# Fitting a helical minibinder to a tail fiber assembly protein

This site on a tail fiber assembly protein from Enterobacterales posed a mixed chemical problem. Aromatic and aliphatic side chains lay beside exposed backbone, hydroxyl groups and acidic residues, so a binder had to cover greasy surface while satisfying polar neighbors.

Target sequence: MEKYYYSGSQKGFFTSADTAPDDVVEISVEYWEALLDGQSNGQYISSNADGFPVLTDPPPPTTEELIAKAERQKSALMAQANNSIAPLQDAVDLGMATDEESTALSEWKKYRVLLMRVDTTKPVWPIPPALLGG

The starting minibinder, 80 residues long: MSKKEEIKYYRKELKKYAKIADFIDDGIKDVSKILKNLKESGASEEEIKKAEQEKKTLLGINKFYDKGMNDVFKILNELN

Computed backbone of the complex, before any changes:
């Protein structure tokens, strides 16, 4: 097919003029493909003032979105820290820890304290210990 | 599956729906030409009614596949 139709009111594409909404504009197949390529690379398809679809960069996140993202990240990192600490603590408690495990436990505990204190409105993330991932 | 692999998968699915919808639109165009010729030639009411019903069926099928295409398009938006 040689063209597609775009509706700004429905923010969708249509293949037939006979079934498409009343507000559609025509676009070539090549332009439709270019729009899909841009979308696949993280751009948004928006309507311009004439109702044509155009690629735009996504808007910057709002303050609320940034805080919510930081809260999710803090929760995930706390869970990772807890999972790394638990077996190391068991080894120390049982008198079975190697010197490396005792050092890792201390570093993960320090990391967890710093992580707990992260202010999600202005996050500064501590660097996790490199020796044990988990 | 990675996010990049998911986007590639759904873009492929989107194009499958689009191709089917395009094929059905070709049928809509063909039956519309037949319908026009029947009306201009003074064909029977029964022949015209049959062509109108075929067109109505094809319009419904086209709408169904366009909806599928746009549903996959929404998934792609959410993956970004």
């Amino acid at each position: 097919m040689e063209k597609y139709y775009y509706s700004g009111s429905q923010k969708g594409f249509f293949t037939s003029a006979d079934t498409a909404p009343d507000d559609v504009v025509e676009i070539s197949v090549e332009y439709w493909e270019a729009l899909l390529d841009g979308q696949s690379n993280g751009q948004y398809i928006s309507s311009n003032a004439d109702g044509f679809p155009v690629l735009t960069d996504p808007p910057p996140p709002t303050t609320e979105e940034l805080i919510a993202k930081a809260e999710r990240q803090k929760s995930a990192l706390m869970a990772q820290a807890n999972n790394s600490i638990a077996p190391l603590q068991d080894a120390v408690d049982l008198g079975m820890a190697t010197d490396e495990e005792s050092t890792a436990l201390s570093e993960w505990k320090k990391y967890r304290v710093l992580l707990m204190r992260v202010d999600t409105t202005k996050p500064v993330w501590p660097i996790p210990p490199a020796l044990l991932g988990g | 599956m990675s996010k990049k692999e998911e986007i590639k998968y759904y873009r492929k699915e989107l194009k499958k729906y689009a191709k089917i919808a395009d094929f059905i639109d070709d049928g809509i165009k063909d039956v519309s030409k037949i319908l026009k010729n029947l009306k201009e030639s003074g064909a029977s009411e029964e022949e015209i009614k049959k062509a109108e019903q075929e067109k109505k069926t094809l319009l419904g099928i086209n709408k169904f596949y366009d909806k599928g295409m746009n549903d996959v398009f929404k998934i792609l938006n959410e993956l970004n």

All structures and effects on binding here were computed by a prediction model, so they are plausible guesses rather than measurements. Each round made one replacement in the current lead, the best design up to that point. Residues belong to the binder unless marked as the target's.

## Round 1: D66S

D66, in helix 2, lay against target F14 and hydrogen-bonded to both the backbone and side chain of target T15. With D66S in place, predicted binding fell sharply. The complex could not be modelled reliably, leaving the cause uncertain.

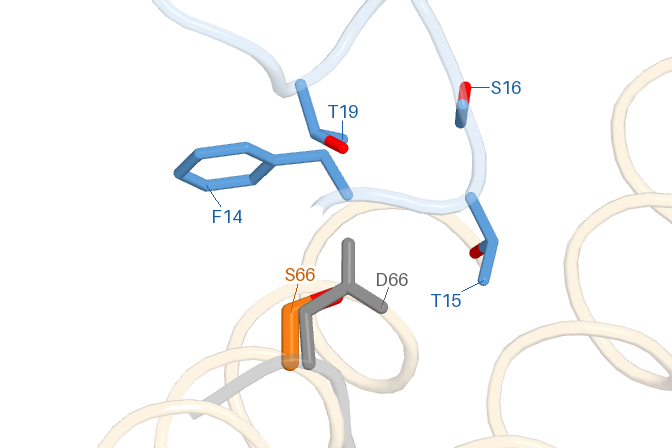
D66S beside target F14 and T15, with the old side chain gray, the new one orange and target residues blue. Dashes in these pictures mark polar contacts in a single prediction; only those that persist from model to model count as bonds in the text.

## Round 2: D66T

The same aspartate, partner to target T15, became threonine. Applied to the current lead, D66T was predicted to disfavor binding. Again there was no trustworthy bound arrangement to interpret.

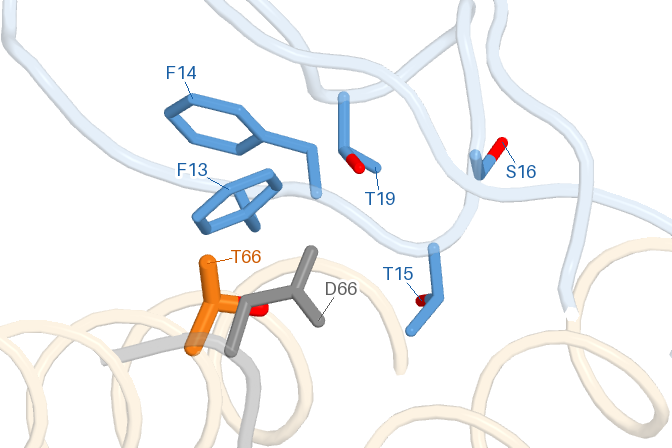
D66T with target F14, T15 and T19.

## Round 3: D22H

D22, in helix 1, only grazed target M1 and T15. Introducing D22H produced a large predicted gain in binding, and the variant became the current lead.

Histidine rested against target E2, Y4 and T15 and hydrogen-bonded to the backbone of target K3. Elsewhere, F73 gained contact with target W32 and L36, while R11 lost its salt bridge to target E33. The ring probably filled underused space, and removing a negative charge near target E2 may also have helped.

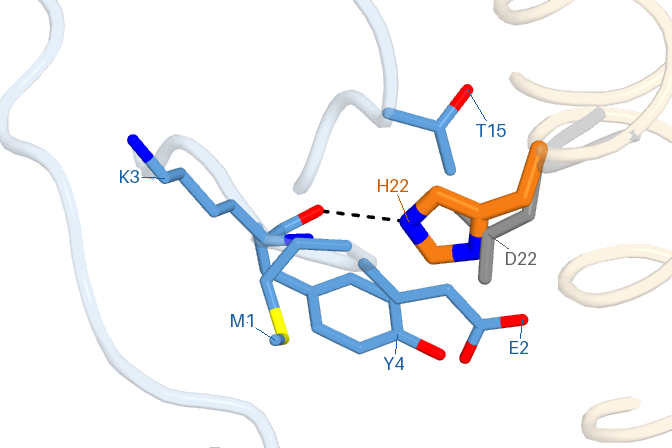
D22H with target E2, K3, Y4 and T15.

## Round 4: H22F

Phenylalanine replaced the histidine that bonded to the backbone of target K3. The modelled interaction with the target suffered. F22 touched the same neighbors but could not form that hydrogen bond, suggesting that the ring's polarity mattered along with its shape.

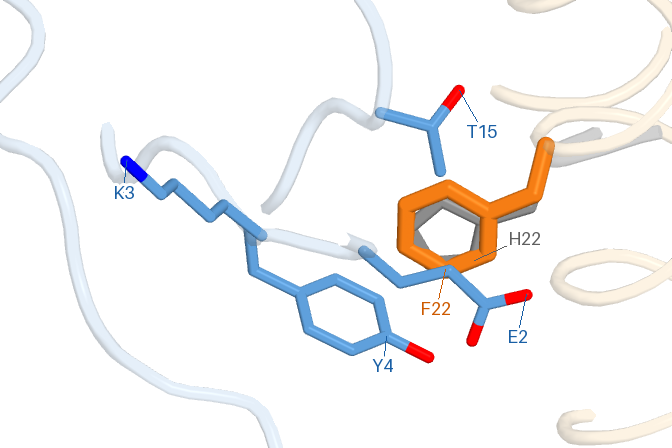
H22F with target E2, K3, Y4 and T15.

## Round 5: D66T

Threonine was tried again in place of the aspartate bonded to target T15, now alongside H22. The computed call was that binding was far down. T66 kept contact with target F14 but lost both hydrogen bonds, and D25 lost its bond to target S16. A hydroxyl apparently could not stand in for the carboxylate.

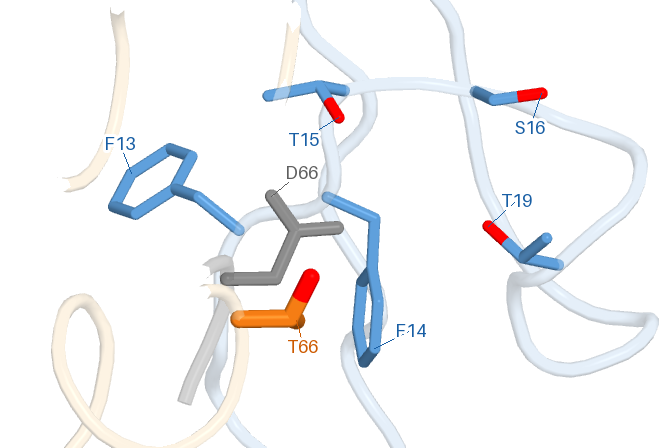
D66T with target F14, T15 and S16.

## Round 6: D66S

Serine was likewise retried at the aspartate facing target F14 and T15. With D66S in place, expected binding dropped steeply. S66 merely brushed target T15, probably too short to reproduce aspartate's hydrogen bonds.

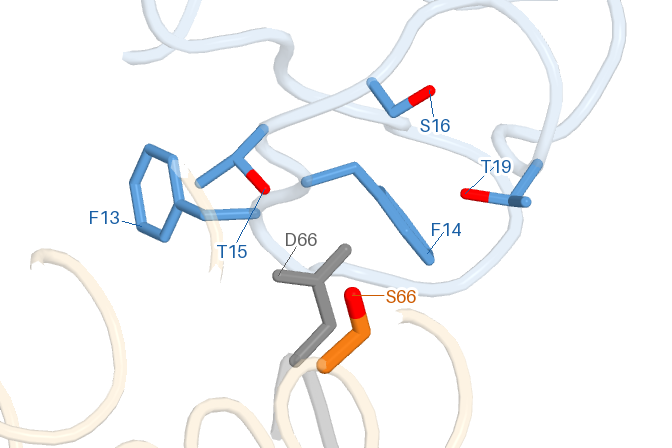
D66S with target F14, T15 and S16.

## Round 7: F73W

F73, in helix 2, sat among target F13, W32, L36, Q39 and I45. Applied to the current lead, F73W favored predicted binding and was carried forward with H22.

Tryptophan met the same residues, and its larger ring plausibly filled this mostly hydrophobic hollow more completely. New hydrogen bonds also joined the L76 backbone to target Q39, and N80 to the backbone of target G42.

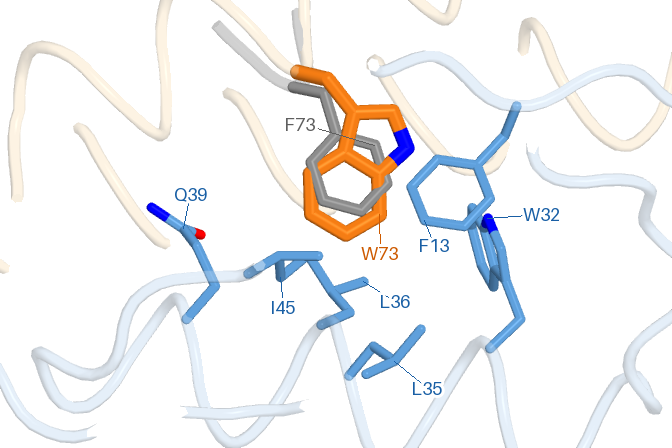
F73W with target F13, W32, L36, Q39 and I45.

## Round 8: I28K

I28, in helix 1, leaned on target D18. Introducing I28K produced a large loss in computed binding. Lysine formed a salt bridge with target D18 and a hydrogen bond to target S16, but L59 parted from target D18 and N62 from target T19. The new pairings may not have repaid the disruption of helix 2's hold on this loop.

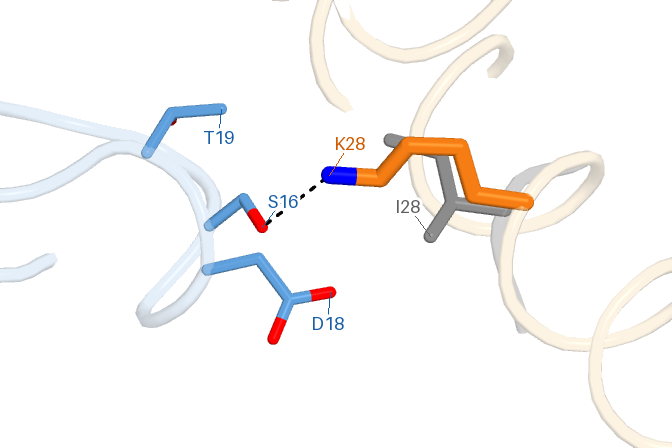
I28K with target S16, D18 and T19.

## Round 9: L14Q

L14, in helix 1, covered target W32 and L36. The predicted interaction between the target and the L14Q variant suffered badly. Glutamine touched both residues, but hydrogen bonds from L76 and N80 disappeared. Burying an amide against nonpolar surface probably cost hydration and returned little.

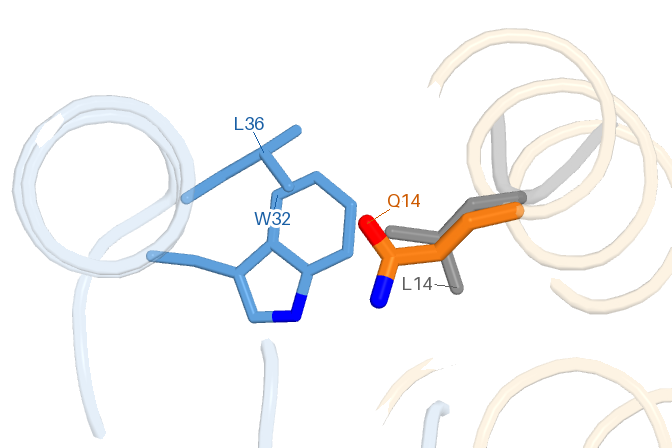
L14Q with target W32 and L36.

## Round 10: L59I

L59, in helix 2, contacted target D18 and T19. The call for L59I was that predicted binding was flat, and leucine stayed. Isoleucine reached only target T19, suggesting that this position's contact with target D18 mattered little on its own.

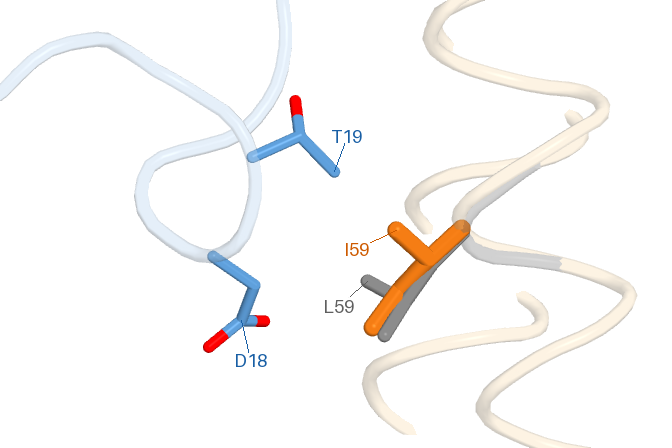
L59I with target D18 and T19.

## Round 11: L14K

The leucine over target W32 and L36 became lysine. With L14K in place, modelled binding fell heavily. Lysine retained both contacts, while L76 lost its bond to target Q39. As with glutamine, the likely cost was a polar group on a hydrophobic patch: the same neighbors need not mean equally favorable chemistry.

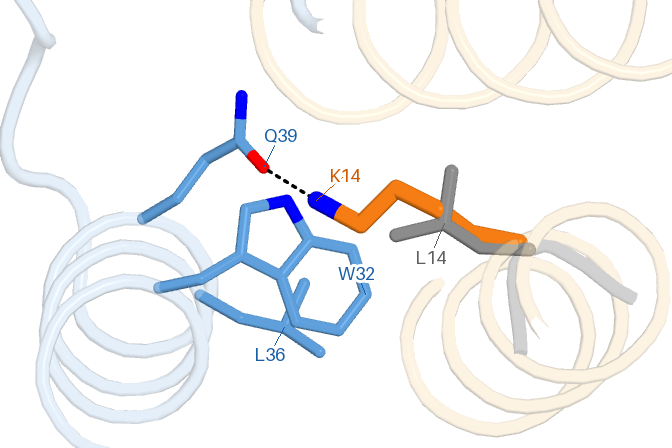
L14K with target W32, L36 and Q39.

## Round 12: L76F

L76, late in helix 2, bonded to target Q39 through its backbone. Applied to the current lead, L76F disfavored computed binding. The ring reached target L36, Q39 and S40, but N80 lost its hydrogen bonds to the backbone of target G42 and Q43. The extra bulk may have displaced the binder's end.

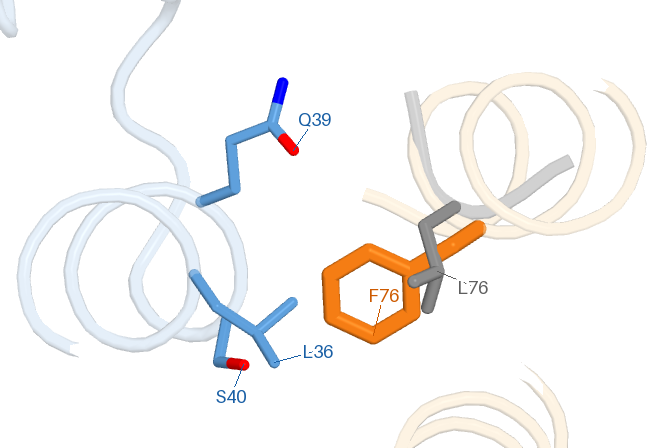
L76F with target L36, Q39 and S40.

## Round 13: W73V

W73 occupied the hollow lined by target F13, W32, L36, Q39 and I45. Introducing W73V produced a severe predicted loss in binding. Valine's side chain reached only target F13, although its backbone bonded to target Q39. The order of tryptophan, then phenylalanine, then valine was consistent with a need to fill this space.

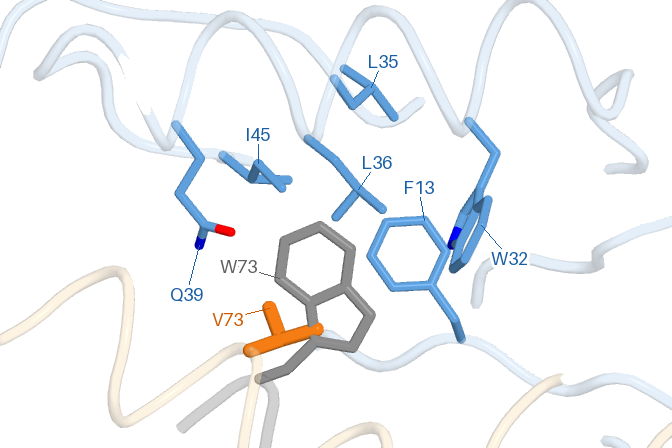
W73V with target F13, W32, L36, Q39 and I45.

## Round 14: N80Y

N80, the terminal residue, hydrogen-bonded to the backbone of target G42 and Q43. The interaction with the N80Y variant was expected to suffer. Tyrosine only skimmed target Q39 and S40, and W73 lost contact with target W32. A compact amide seemed better suited to this loop.

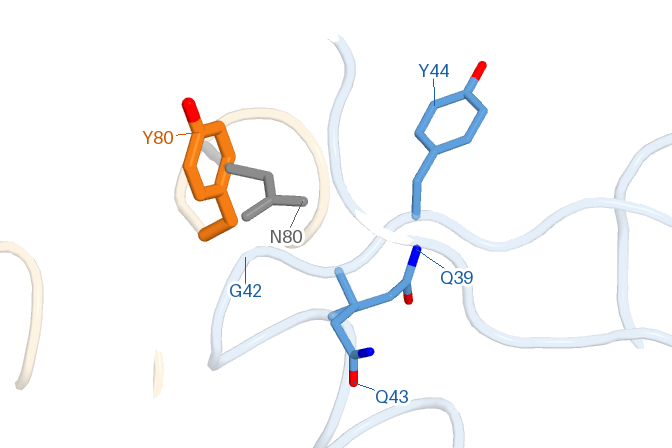
N80Y with target Q39, G42 and Q43.

## Round 15: D66W

Tryptophan replaced the aspartate bonded to target T15. The prediction for D66W put binding far down. The ring touched target F14, T19 and A20 and still bonded to target T15, though no longer to its backbone. H22 and D25 also lost their bonds to target K3 and S16, respectively. Added bulk apparently could not make up for the carboxylate's backbone bond.

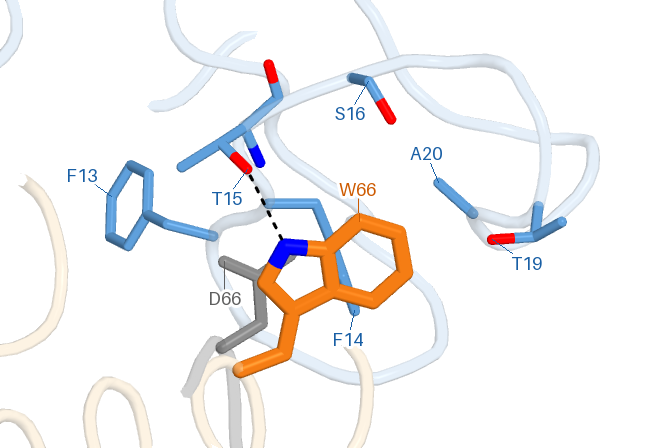
D66W with target F14, T15, T19 and A20.

## Round 16: K63T

K63, in helix 2, rested on target T19. With K63T in place, predicted binding stayed level, and lysine was retained. Threonine scarcely reached target T19, so this contact probably contributed little.

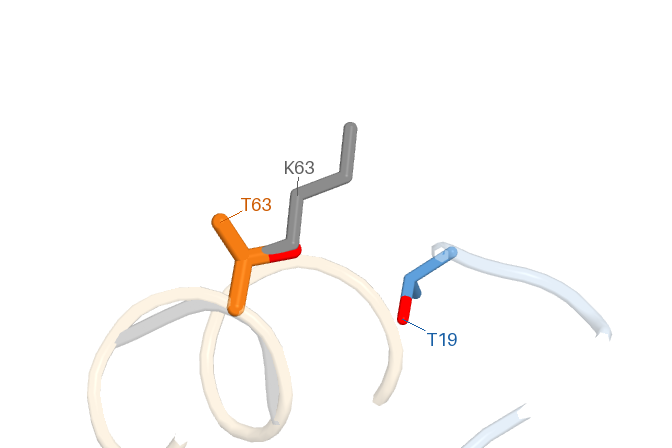
K63T with target T19.

## Round 17: N70M

N70, in helix 2, lay against target G12 and hydrogen-bonded to the backbone of target F13. Applied to the current lead, N70M disfavored modelled binding. Methionine touched target F14 instead, and M69 gained contact with target Y4 and T15. These additions seemingly did not offset the lost hydrogen bond.

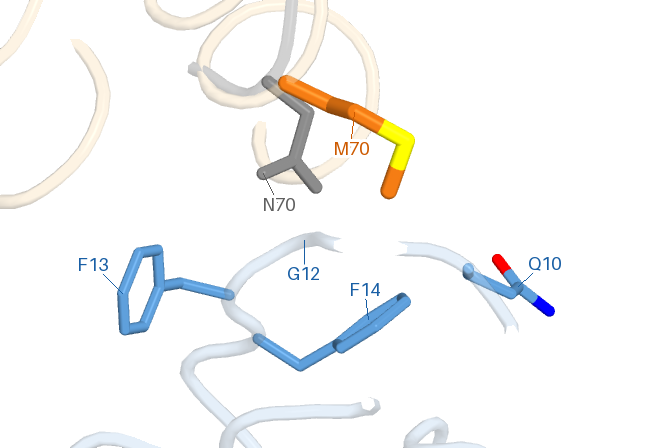
N70M with target G12, F13 and F14.

## Round 18: N70L

Leucine replaced the same asparagine at the backbone of target F13. Introducing N70L produced a predicted loss in binding. Leucine made only glancing contact with target Q10, K11 and G12. Since it resembles asparagine in size, the result again pointed to the missing amide.

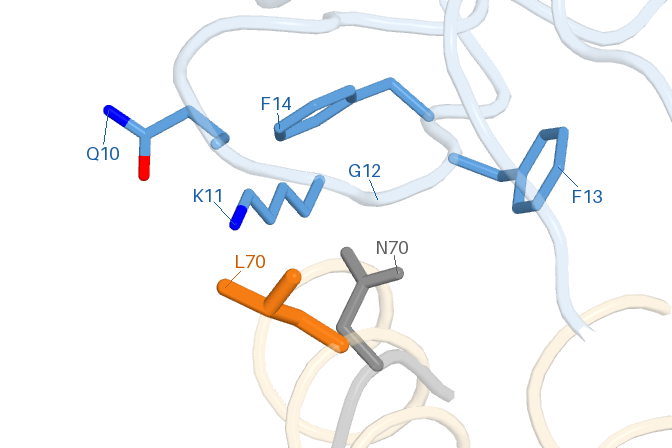
N70L with target Q10, K11, G12 and F13.

## Round 19: R11N

R11, in helix 1, formed a salt bridge with target D37 and hydrogen bonds to target S40 and the backbone of target L36. The computed interaction with the R11N variant was essentially unaffected, and arginine stayed. Asparagine still touched target L36 and bonded to target S40, suggesting that the salt bridge was dispensable.

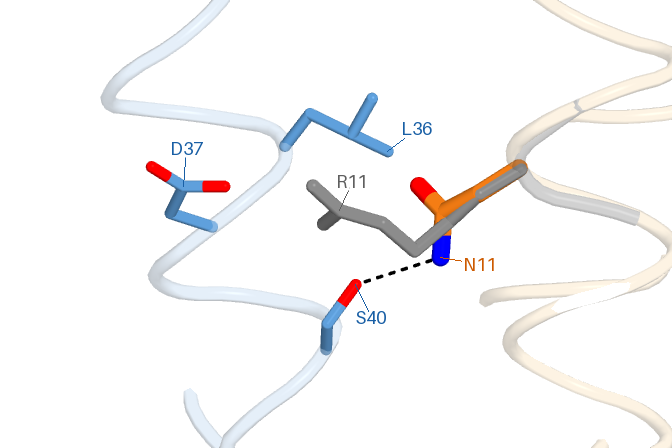
R11N with target L36, D37 and S40.

## What the predictions favor at this site

The best design in the series carried D22H and F73W. Its predicted binding ranked far above that of the start, and its interface was modelled with confidence.

Its sequence: MSKKEEIKYYRKELKKYAKIAHFIDDGIKDVSKILKNLKESGASEEEIKKAEQEKKTLLGINKFYDKGMNDVWKILNELN

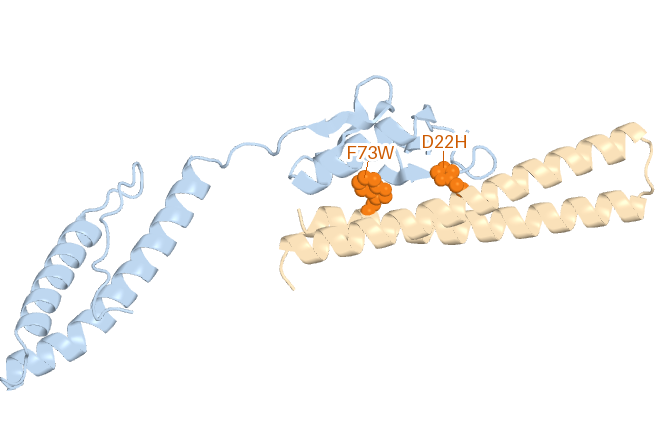
The whole final complex, with the target pale blue, the binder pale orange and the side chains from D22H and F73W as orange spheres.

The predictions favored hydrophobic side chains over target W32 and L36: a large aromatic at binder position 73, with tryptophan the best tried, and leucine at 14. They also favored polar side chains able to hydrogen-bond to the target's backbone: histidine at 22 for target K3, aspartate at 66 for target T15, asparagine at 70 for target F13, and asparagine at 80 for target G42 and Q43. Binder positions 11, 59 and 63 each tolerated the one replacement tried.

The largest predicted penalties came from replacing D66, making position 14 polar, shrinking 73 to valine or putting lysine at 28. Phenylalanine at 22 or 76, nonpolar residues at 70 and tyrosine at 80 were also disfavored. In these models, extra contact or a new salt bridge was generally a poor trade for an existing hydrogen bond to the target's strands and loops.